A nanobody against a Chitinophaga globin

One threonine, in a helix of this globin from Chitinophaga, is touched by all three CDR loops of the starting nanobody. The rest of the site takes in the neighboring helical surface and a strand near the target's N terminus. All structures and outcomes here come from computer prediction, and none has been tested in the laboratory.

Target sequence: MAQKETRVITVVDQKITGLPRGTYALLELYCTDLDCDCRNVYINVINQAFDAPLATISYGWEELAFYKEWMGGDDEMLAEFKGPALTTFATQSQFAQRWLEILTDILNTDVAYVNRLQQHYQLVKTSIKDKQIKK

Starting nanobody: QVKLQESGGGLVQPGESLTLSCAVSVRLTDDTWYGWYRQAPGKQREMVASINNDGNTIYLDSVKGRFTVSRDNTKNTVKLQMNSLKPEDTAIYYCNARDRDGNEITLYWGQGTQVTVSS

Predicted structure:
């Protein structure tokens, strides 16, 4: 399921984009803590020619007010968690800012993709709950 | 090979208007988003306006009410009407397409056209 619904980005012109030509996968990482209502995804931008993600991007699909009530904290921490934003806890490649621009445009325009991120979040939480119940 | 070619840039006075046009060499998918981006010297590239097949649009806040993006699907063109131009609008303007086929997006970019608003 996840591989069939994984977003893939193909870059065909390095001169204009500043990105190596090739195919990049947007891998989704979700929190597995059943007590956490974070409503957030970390997206790793992956290309097989590279040993590490080119970017790690945090994105929350709720309004900023939800995250403010949920986690508190200062405005910078909230803005990073709400995102889209490059995470300060991950090593970011020289290409990361360019990927943030691309992801921001996609997340702001592709309603179906954002809906799918939310569905994947729920599927992850449900899958973990079912395994704990079965055991 | 898909090619995007911008035209219509130039030198104008503050308050004047320009229309940018982007010719797309082949028909892309019905799920494609077309966008106009700009980059001033020493600055990051930023999205200015974007439009999809359904006519949904997104604009940079600083250009809302002044710029209008539109598509002509029969001519495979995307246009940006820029009114009330300001010196801060000076940049190279790029046409972009995010051509979506299922879960795959292919990114296409034009070579850019210079817009200069005299100070």
């Amino acid at each position: 399921m996840a591989q069939k619904e994984t977003r893939v980005i193909t870059v065909v012109d390095q001169k204009i984009t500043g990105l190596p030509r090739g195919t990049y996968a947007l891998l989704e990482l979700y929190c597995t803590d059943l007590d956490c209502d974070c409503r957030n995804v970390y997206i790793n931008v992956i290309n097989q020619a590279f040993d590490a993600p080119l970017a790690t991007i945090s994105y929350g699909w709720e309004e900023l007010a939800f995250y403010k009530e949920w986690m508190g904290g200062d405005d910078e921490m909230l803005a990073e968690f709400k995102g889209p934003a490059l995470t300060t806890f991950a090593t970011q490649s020289q290409f990361a800012q360019r990927w943030l621009e691309i992801l921001t445009d996609i997340l702001n325009t592709d309603v179906a993709y954002v809906n799918r991120l939310q569905q994947h979040y729920q599927l992850v939480k449900t899958s973990i709950k079912d395994k704990q119940i079965k055991k | 090979q898909v090619k995007l070619q911008e035209s219509g840039g130039g030198l104008v006075q503050p308050g004047e208007s320009l229309t940018l046009s982007c010719a797309v060499s082949v028909r892309l998918t019905d799920d494609t988003w077309y966008g106009w981006y700009r980059q001033a010297p020493g600055k990051q590239r930023e999205m200015v306006a974007s439009i999809n097949n359904d006519g949904n649009t997104i604009y940079l806040d600083s250009v809302k009410g002044r710029f209008t993006v539109s598509r002509d699907n029969t001519k495979n063109t995307v246009k940006l009407q820029m009114n009330s131009l300001k010196p801060e609008d000076t940049a190279i303007y790029y046409c972009n397409a995010r051509d979506r086929d299922g879960n795959e997006i292919t990114l296409y970019w034009g070579q850019g056209t210079q817009v200069t608003v005299s100070s």

Residues are numbered sequentially along each chain, not by an antibody scheme. The threonine is target T109, met by binder W33, I58 and R98. Binder I105 and L107 in CDR3 pair backbone to backbone with target V8 and T10, while the binder's framework reaches target I16 and D105. Replacements always refer to the binder, and each variant is made from and compared with the current lead, initially the starting design.

Y108W, in CDR3, comes out behind in the prediction. The tryptophan rests on target V12, as the tyrosine does. Elsewhere, binder R98 gains a salt bridge with target D105, but binder I105 loses its packing against target I9. The larger ring finds no new partner and may disturb the fit of the neighboring strand.

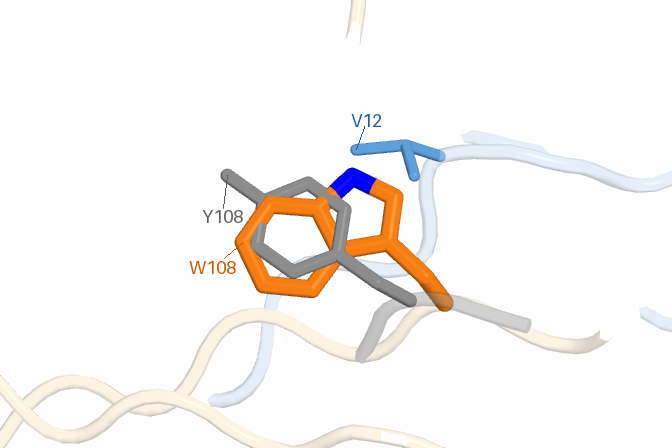
Y108W beside target V12, with the old side chain in gray, the new one in orange and target residues in blue. Here and below, any dashes link polar atoms that lie close in one sampled model; the text follows the consensus of the predictions, so the two can differ.

R98Y+E104Q+Y108M, all in CDR3, is a much poorer predicted binder. No reliable pose emerges, so only the original contacts can be described. Binder R98 lies against target D105 and hydrogen bonds to target T109, while binder E104 and Y108 touch target V8 and V12, respectively. Removing a positive charge beside an aspartate could be costly, but the three effects cannot be separated.

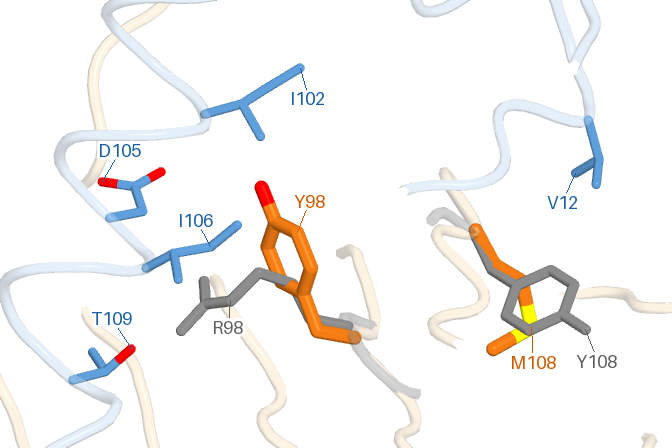
R98Y and Y108M overlaid on the lead's pose, with target V12, I102, D105, I106 and T109.

Y108V is predicted to destabilize the complex. Valine still reaches target V12, and binder Q1 now touches it too. Binder R98 trades its packing on target D105 for a salt bridge, and binder T106 loses contact with target T10. With both a larger and a smaller residue falling behind, tyrosine seems to suit this position in a way that contact with V12 alone does not explain.

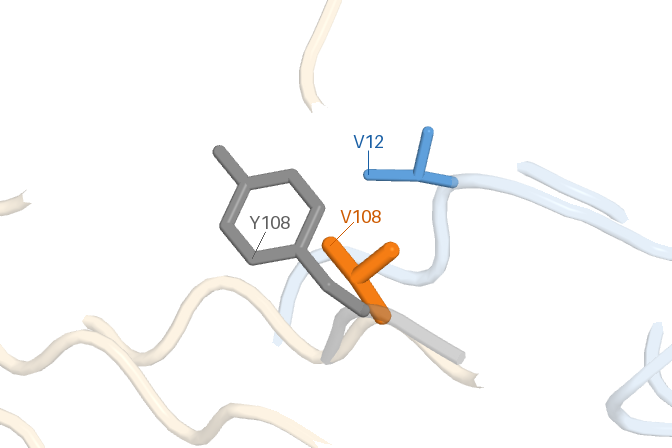
Y108V next to target V12.

R98T+R100K+L107R comes out far behind, and the prediction cannot place the nanobody with confidence. In the lead, binder L107 sits against target I9 and I102, a hydrophobic spot poorly suited to a charged arginine. Threonine probably lacks the reach of binder R98 toward target T109, whereas lysine keeps the charge with which binder R100 pairs with target D110. The first two are plausible causes, though neither is isolated.

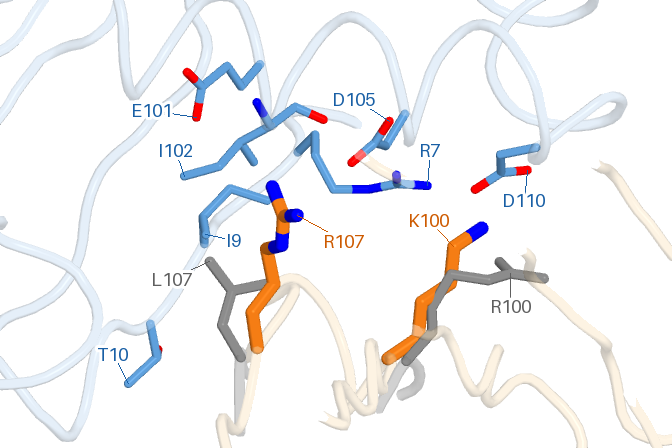
L107R and R100K placed on the lead's pose, among target R7, I9, T10, E101, I102, D105 and D110.

N103D, in CDR3, is predicted to be harmless, with no real gain either. The aspartate turns a hydrogen bond with target R116 into a salt bridge. It keeps the packing on target T6 and the backbone bonds to target R7 and V8, but gives up the hydrogen bond to the backbone of target K4 and the contact with target E5. These changes appear to cancel, and the starting design remains the current lead.

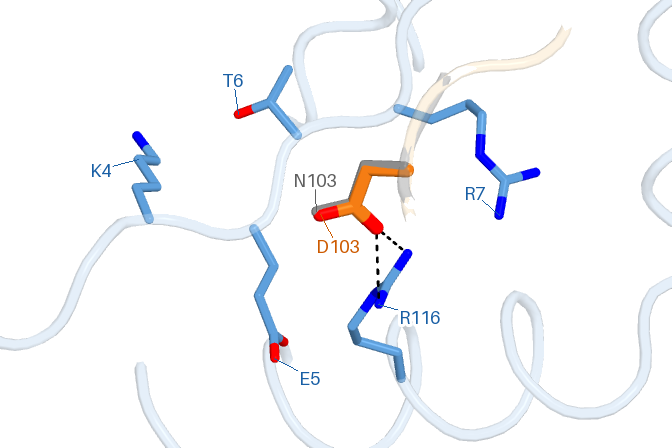
N103D with target K4, E5, T6, R7 and R116.

W33R+R100L+E104N is a better predicted binder. In CDR1, the new arginine preserves the tryptophan's packing on target T109 and adds a hydrogen bond to its backbone. Leucine at binder position 100 gives up the salt bridge with target D110 and only grazes target R7, but it removes a positive charge from beside that arginine. Binder N104 stays on target V8 and adds a hydrogen bond to target T10. Meanwhile, binder R98 shifts its packing from target D105 to I106, binder I105 leaves target I106, and binder W109 leaves target T17.

The new hydrogen bonds and the relief of repulsion may all contribute, so the credit belongs to the set. All three replacements are carried forward in the new lead.

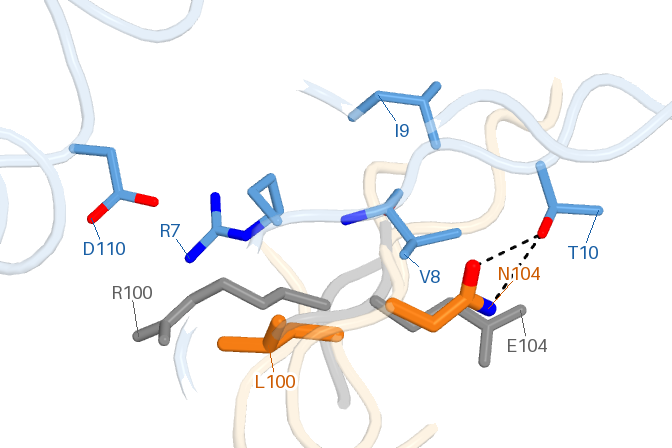
E104N and R100L alongside target R7, V8, I9, T10 and D110.

R33L+S50G+L107T is predicted to be very harmful, and it yields no dependable pose. Leucine cannot make the side-chain hydrogen bond that binder R33 donates to the backbone of target T109. Binder S50, in CDR2, only brushes that residue. Threonine at binder position 107 offers target I9 and I102 a smaller, more polar surface than leucine does, so the helix and strand contacts may weaken together.

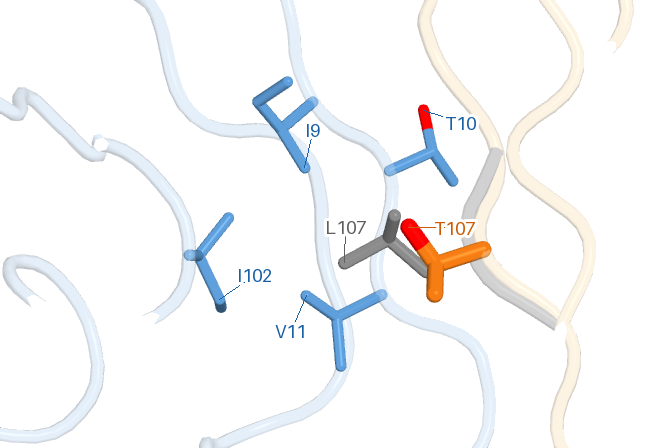
L107T superimposed on the lead's pose, near target I9, T10, V11 and I102.

R33K+N103R+T106V falls far behind in the prediction, with the nanobody's position left uncertain. Lysine keeps the charge of binder R33 but has fewer ways to donate hydrogen bonds near target T109. Arginine at binder position 103 would bring a positive charge toward target R7 and R116, where the asparagine makes hydrogen bonds. Valine keeps the shape of binder T106, which lies on target T10, but lacks its hydroxyl. Repulsion at position 103 is a reasonable but unproven explanation.

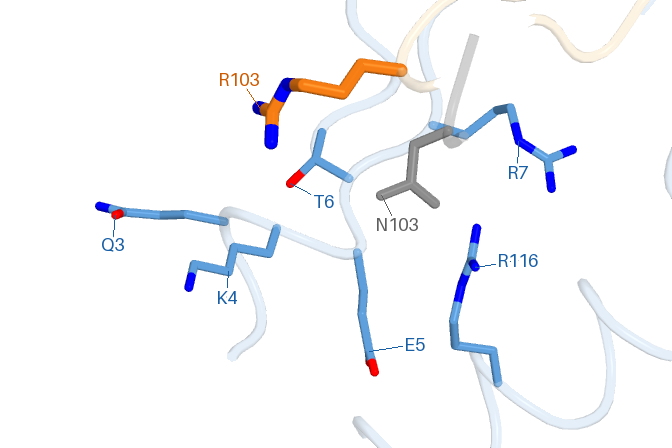
N103R overlaid on the lead's pose, with target Q3, K4, E5, T6, R7 and R116.

N103G+N104E+T106P is predicted to destabilize the complex greatly. The model finds no convincing arrangement of the chains. Glycine removes the side chain that bonds to target R116, and glutamate restores a residue that made no hydrogen bond to target T10 in the starting design. Proline lands between binder I105 and L107, whose backbones pair with the target, and it tends to distort strands. Together these could undo the pairing.

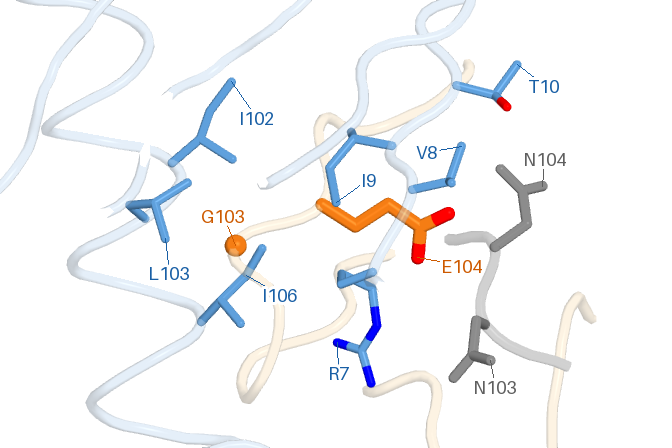
N103G and N104E placed on the lead's pose, with target R7, V8, I9, T10, I102, L103 and I106.

N53S, in CDR2, comes out ahead in the prediction and is carried forward. Neither asparagine nor serine makes a lasting contact with the target here, so the contacts do not explain the gain. An effect on the loop's own shape is possible.

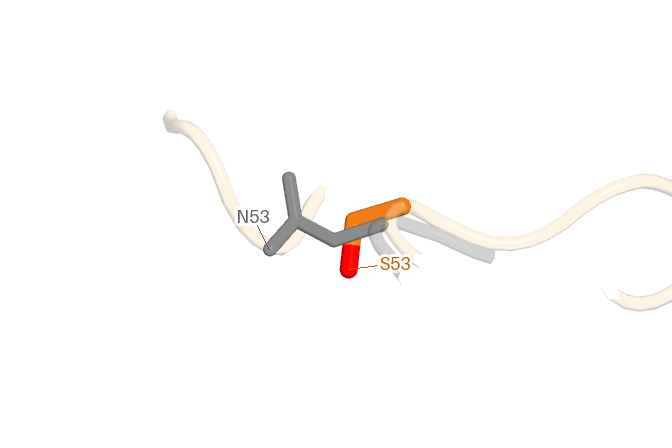
N53S, with no target residue near enough to be drawn.

N52D+I58F+N103D is predicted to stabilize the complex. Binder position 52, in CDR2, has no steady target contact before or after. Phenylalanine at binder position 58 packs on target T109 as isoleucine does, though with a broader face. Binder D103 again forms the salt bridge with target R116 at the expense of target K4 and E5, and framework residue Y94 of the binder now touches target I16. Because N103D alone makes no difference in the earlier setting, the gain may come from CDR2 or from the combination. This variant becomes the current lead.

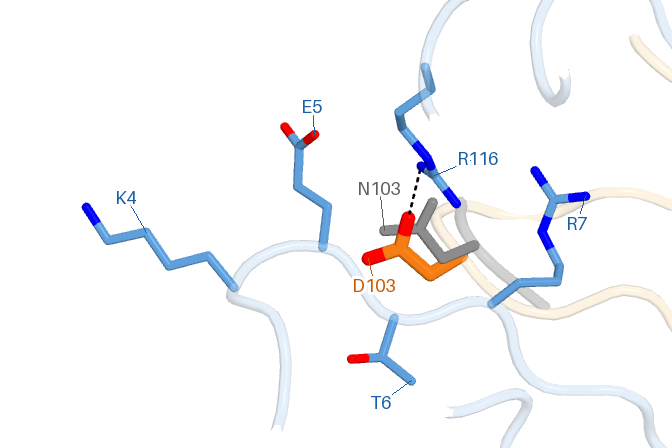
N103D, in this combination, among target K4, E5, T6, R7 and R116.

R98G+I105V+T106I is a far poorer predicted binder, for which no pose can be trusted. Glycine removes the side chain with which binder R98 packs on target I106 and bonds to target T109. Valine shortens binder I105, which lies against target R7 and I9, and isoleucine adds bulk over target T10. Valine and isoleucine both suit strands, which casts suspicion on the lost arginine without settling the matter.

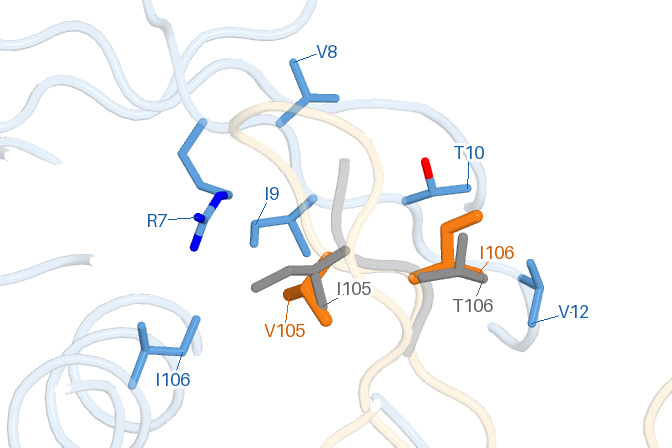
I105V and T106I superimposed on the lead's pose, with target R7, V8, I9, T10, V12 and I106.

R98L+L100P+D103Y is predicted to do considerable harm, leaving the binding geometry unresolved. Leucine at binder position 98 could pack on target I106 but cannot supply the hydrogen bond to target T109. Binder L100 has little target contact to lose, although proline could reshape CDR3. Tyrosine at binder position 103 forfeits the salt bridge with target R116 and puts a large ring where a small side chain sits.

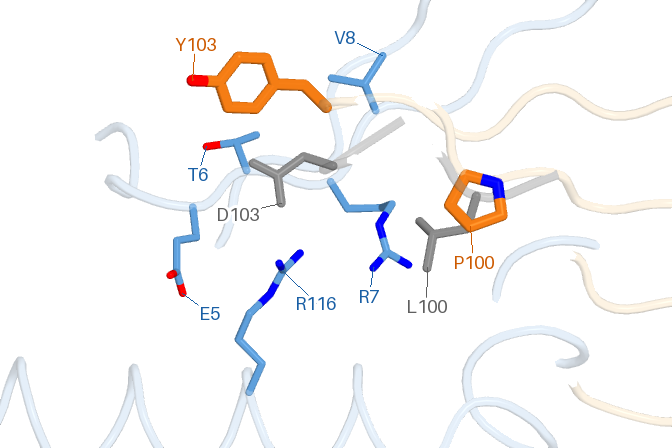
D103Y and L100P overlaid on the lead's pose, near target E5, T6, R7, V8 and R116.

F58V+R98W+L100A comes out a long way behind in the prediction. Binder V58 still touches target T109, and binder A100 has no consistent contact. The tryptophan spreads over target I102, D105 and I106, but the arginine's hydrogen bond to target T109 is gone. Binder M47 also loses its packing on target D105, and the hydrogen bonds from binder D103 to target R7 and from binder N104 to target T10 disappear. Wider packing on the helix apparently does not make up for these losses.

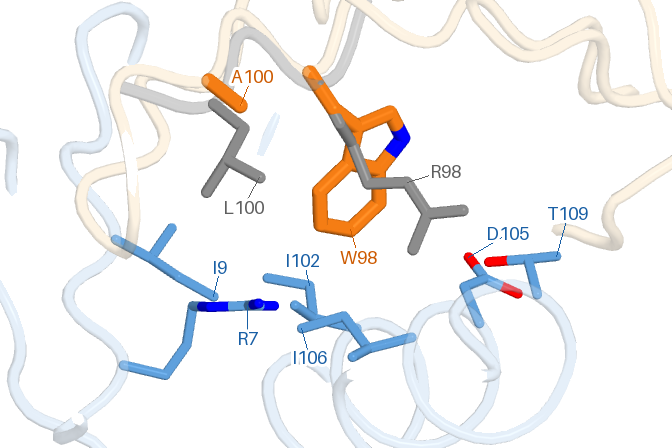
R98W and L100A with target R7, I9, I102, D105, I106 and T109.

D103W+N104M+I105D is predicted to destabilize the complex severely. The tryptophan packs against target R7, A112, Y113 and R116, but the salt bridge with R116 is lost. The methionine scarcely reaches target V8 and makes no bond to target T10. Binder D105 keeps the backbone pairing and gains a salt bridge with target R7, yet it places a charge against hydrophobic target I9. Binder R98 loses its hydrogen bond to target T109 and comes close to target R7, a like charge, while binder W109 regains target T17. The new contacts seem to be outweighed by the lost polar bonds and the poorly matched charges.

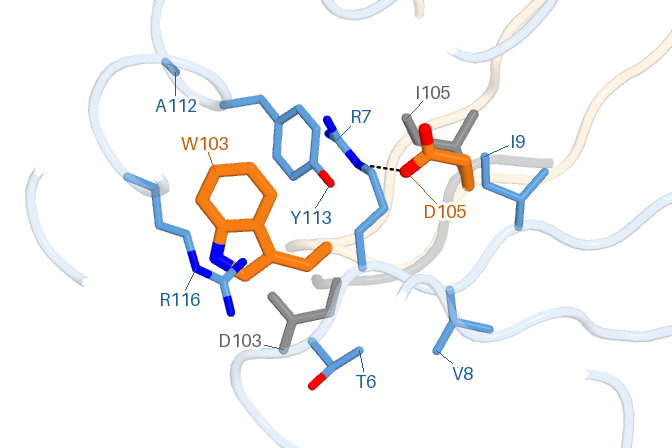
D103W and I105D among target T6, R7, V8, I9, A112, Y113 and R116.

The best design overall carries W33R+N52D+N53S+I58F+R100L+N103D+E104N. It is a far better predicted binder than the starting nanobody, and its interface is modelled with confidence.

Final sequence: QVKLQESGGGLVQPGESLTLSCAVSVRLTDDTRYGWYRQAPGKQREMVASIDSDGNTFYLDSVKGRFTVSRDNTKNTVKLQMNSLKPEDTAIYYCNARDLDGDNITLYWGQGTQVTVSS

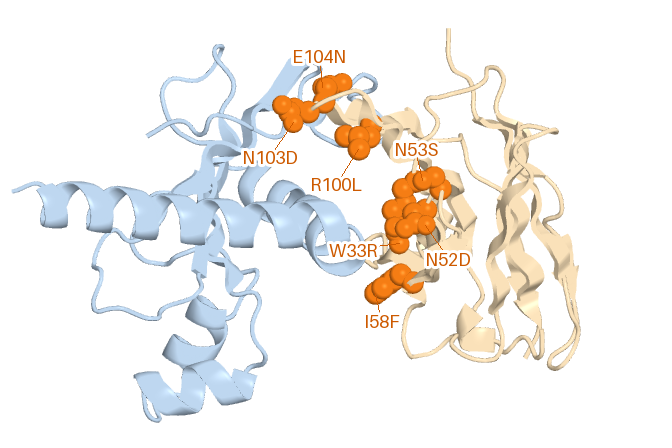
The final complex, with the target in pale blue, the binder in pale orange and the side chains that differ from the start as orange spheres.

Against this target, the predictions favor a CDR3 that pairs its backbone with target V8 and T10 and covers target I9 and I102 with hydrophobic side chains, here binder I105 and L107. Around that core they favor a small asparagine or aspartate at binder position 103, facing target R116, and tyrosine over tryptophan or valine at binder position 108. Binder N104 and L100, favored as part of a set, provide a hydrogen bond to target T10 and a neutral neighbor for target R7.

On the helix, the favored design surrounds target T109 with hydrogen bonds from binder R33 and R98 and packing from binder F58. Its framework adds polar contacts from binder Y37 and Q44 to target D105 and E101, respectively, and packs on target I16. The predictions weigh against replacing binder R98, putting charged or polar residues against target I9, placing bulky or positive side chains at binder position 103, and introducing proline into CDR3. Each of those warnings rests on variants with several replacements, so it is less certain than the single-replacement results.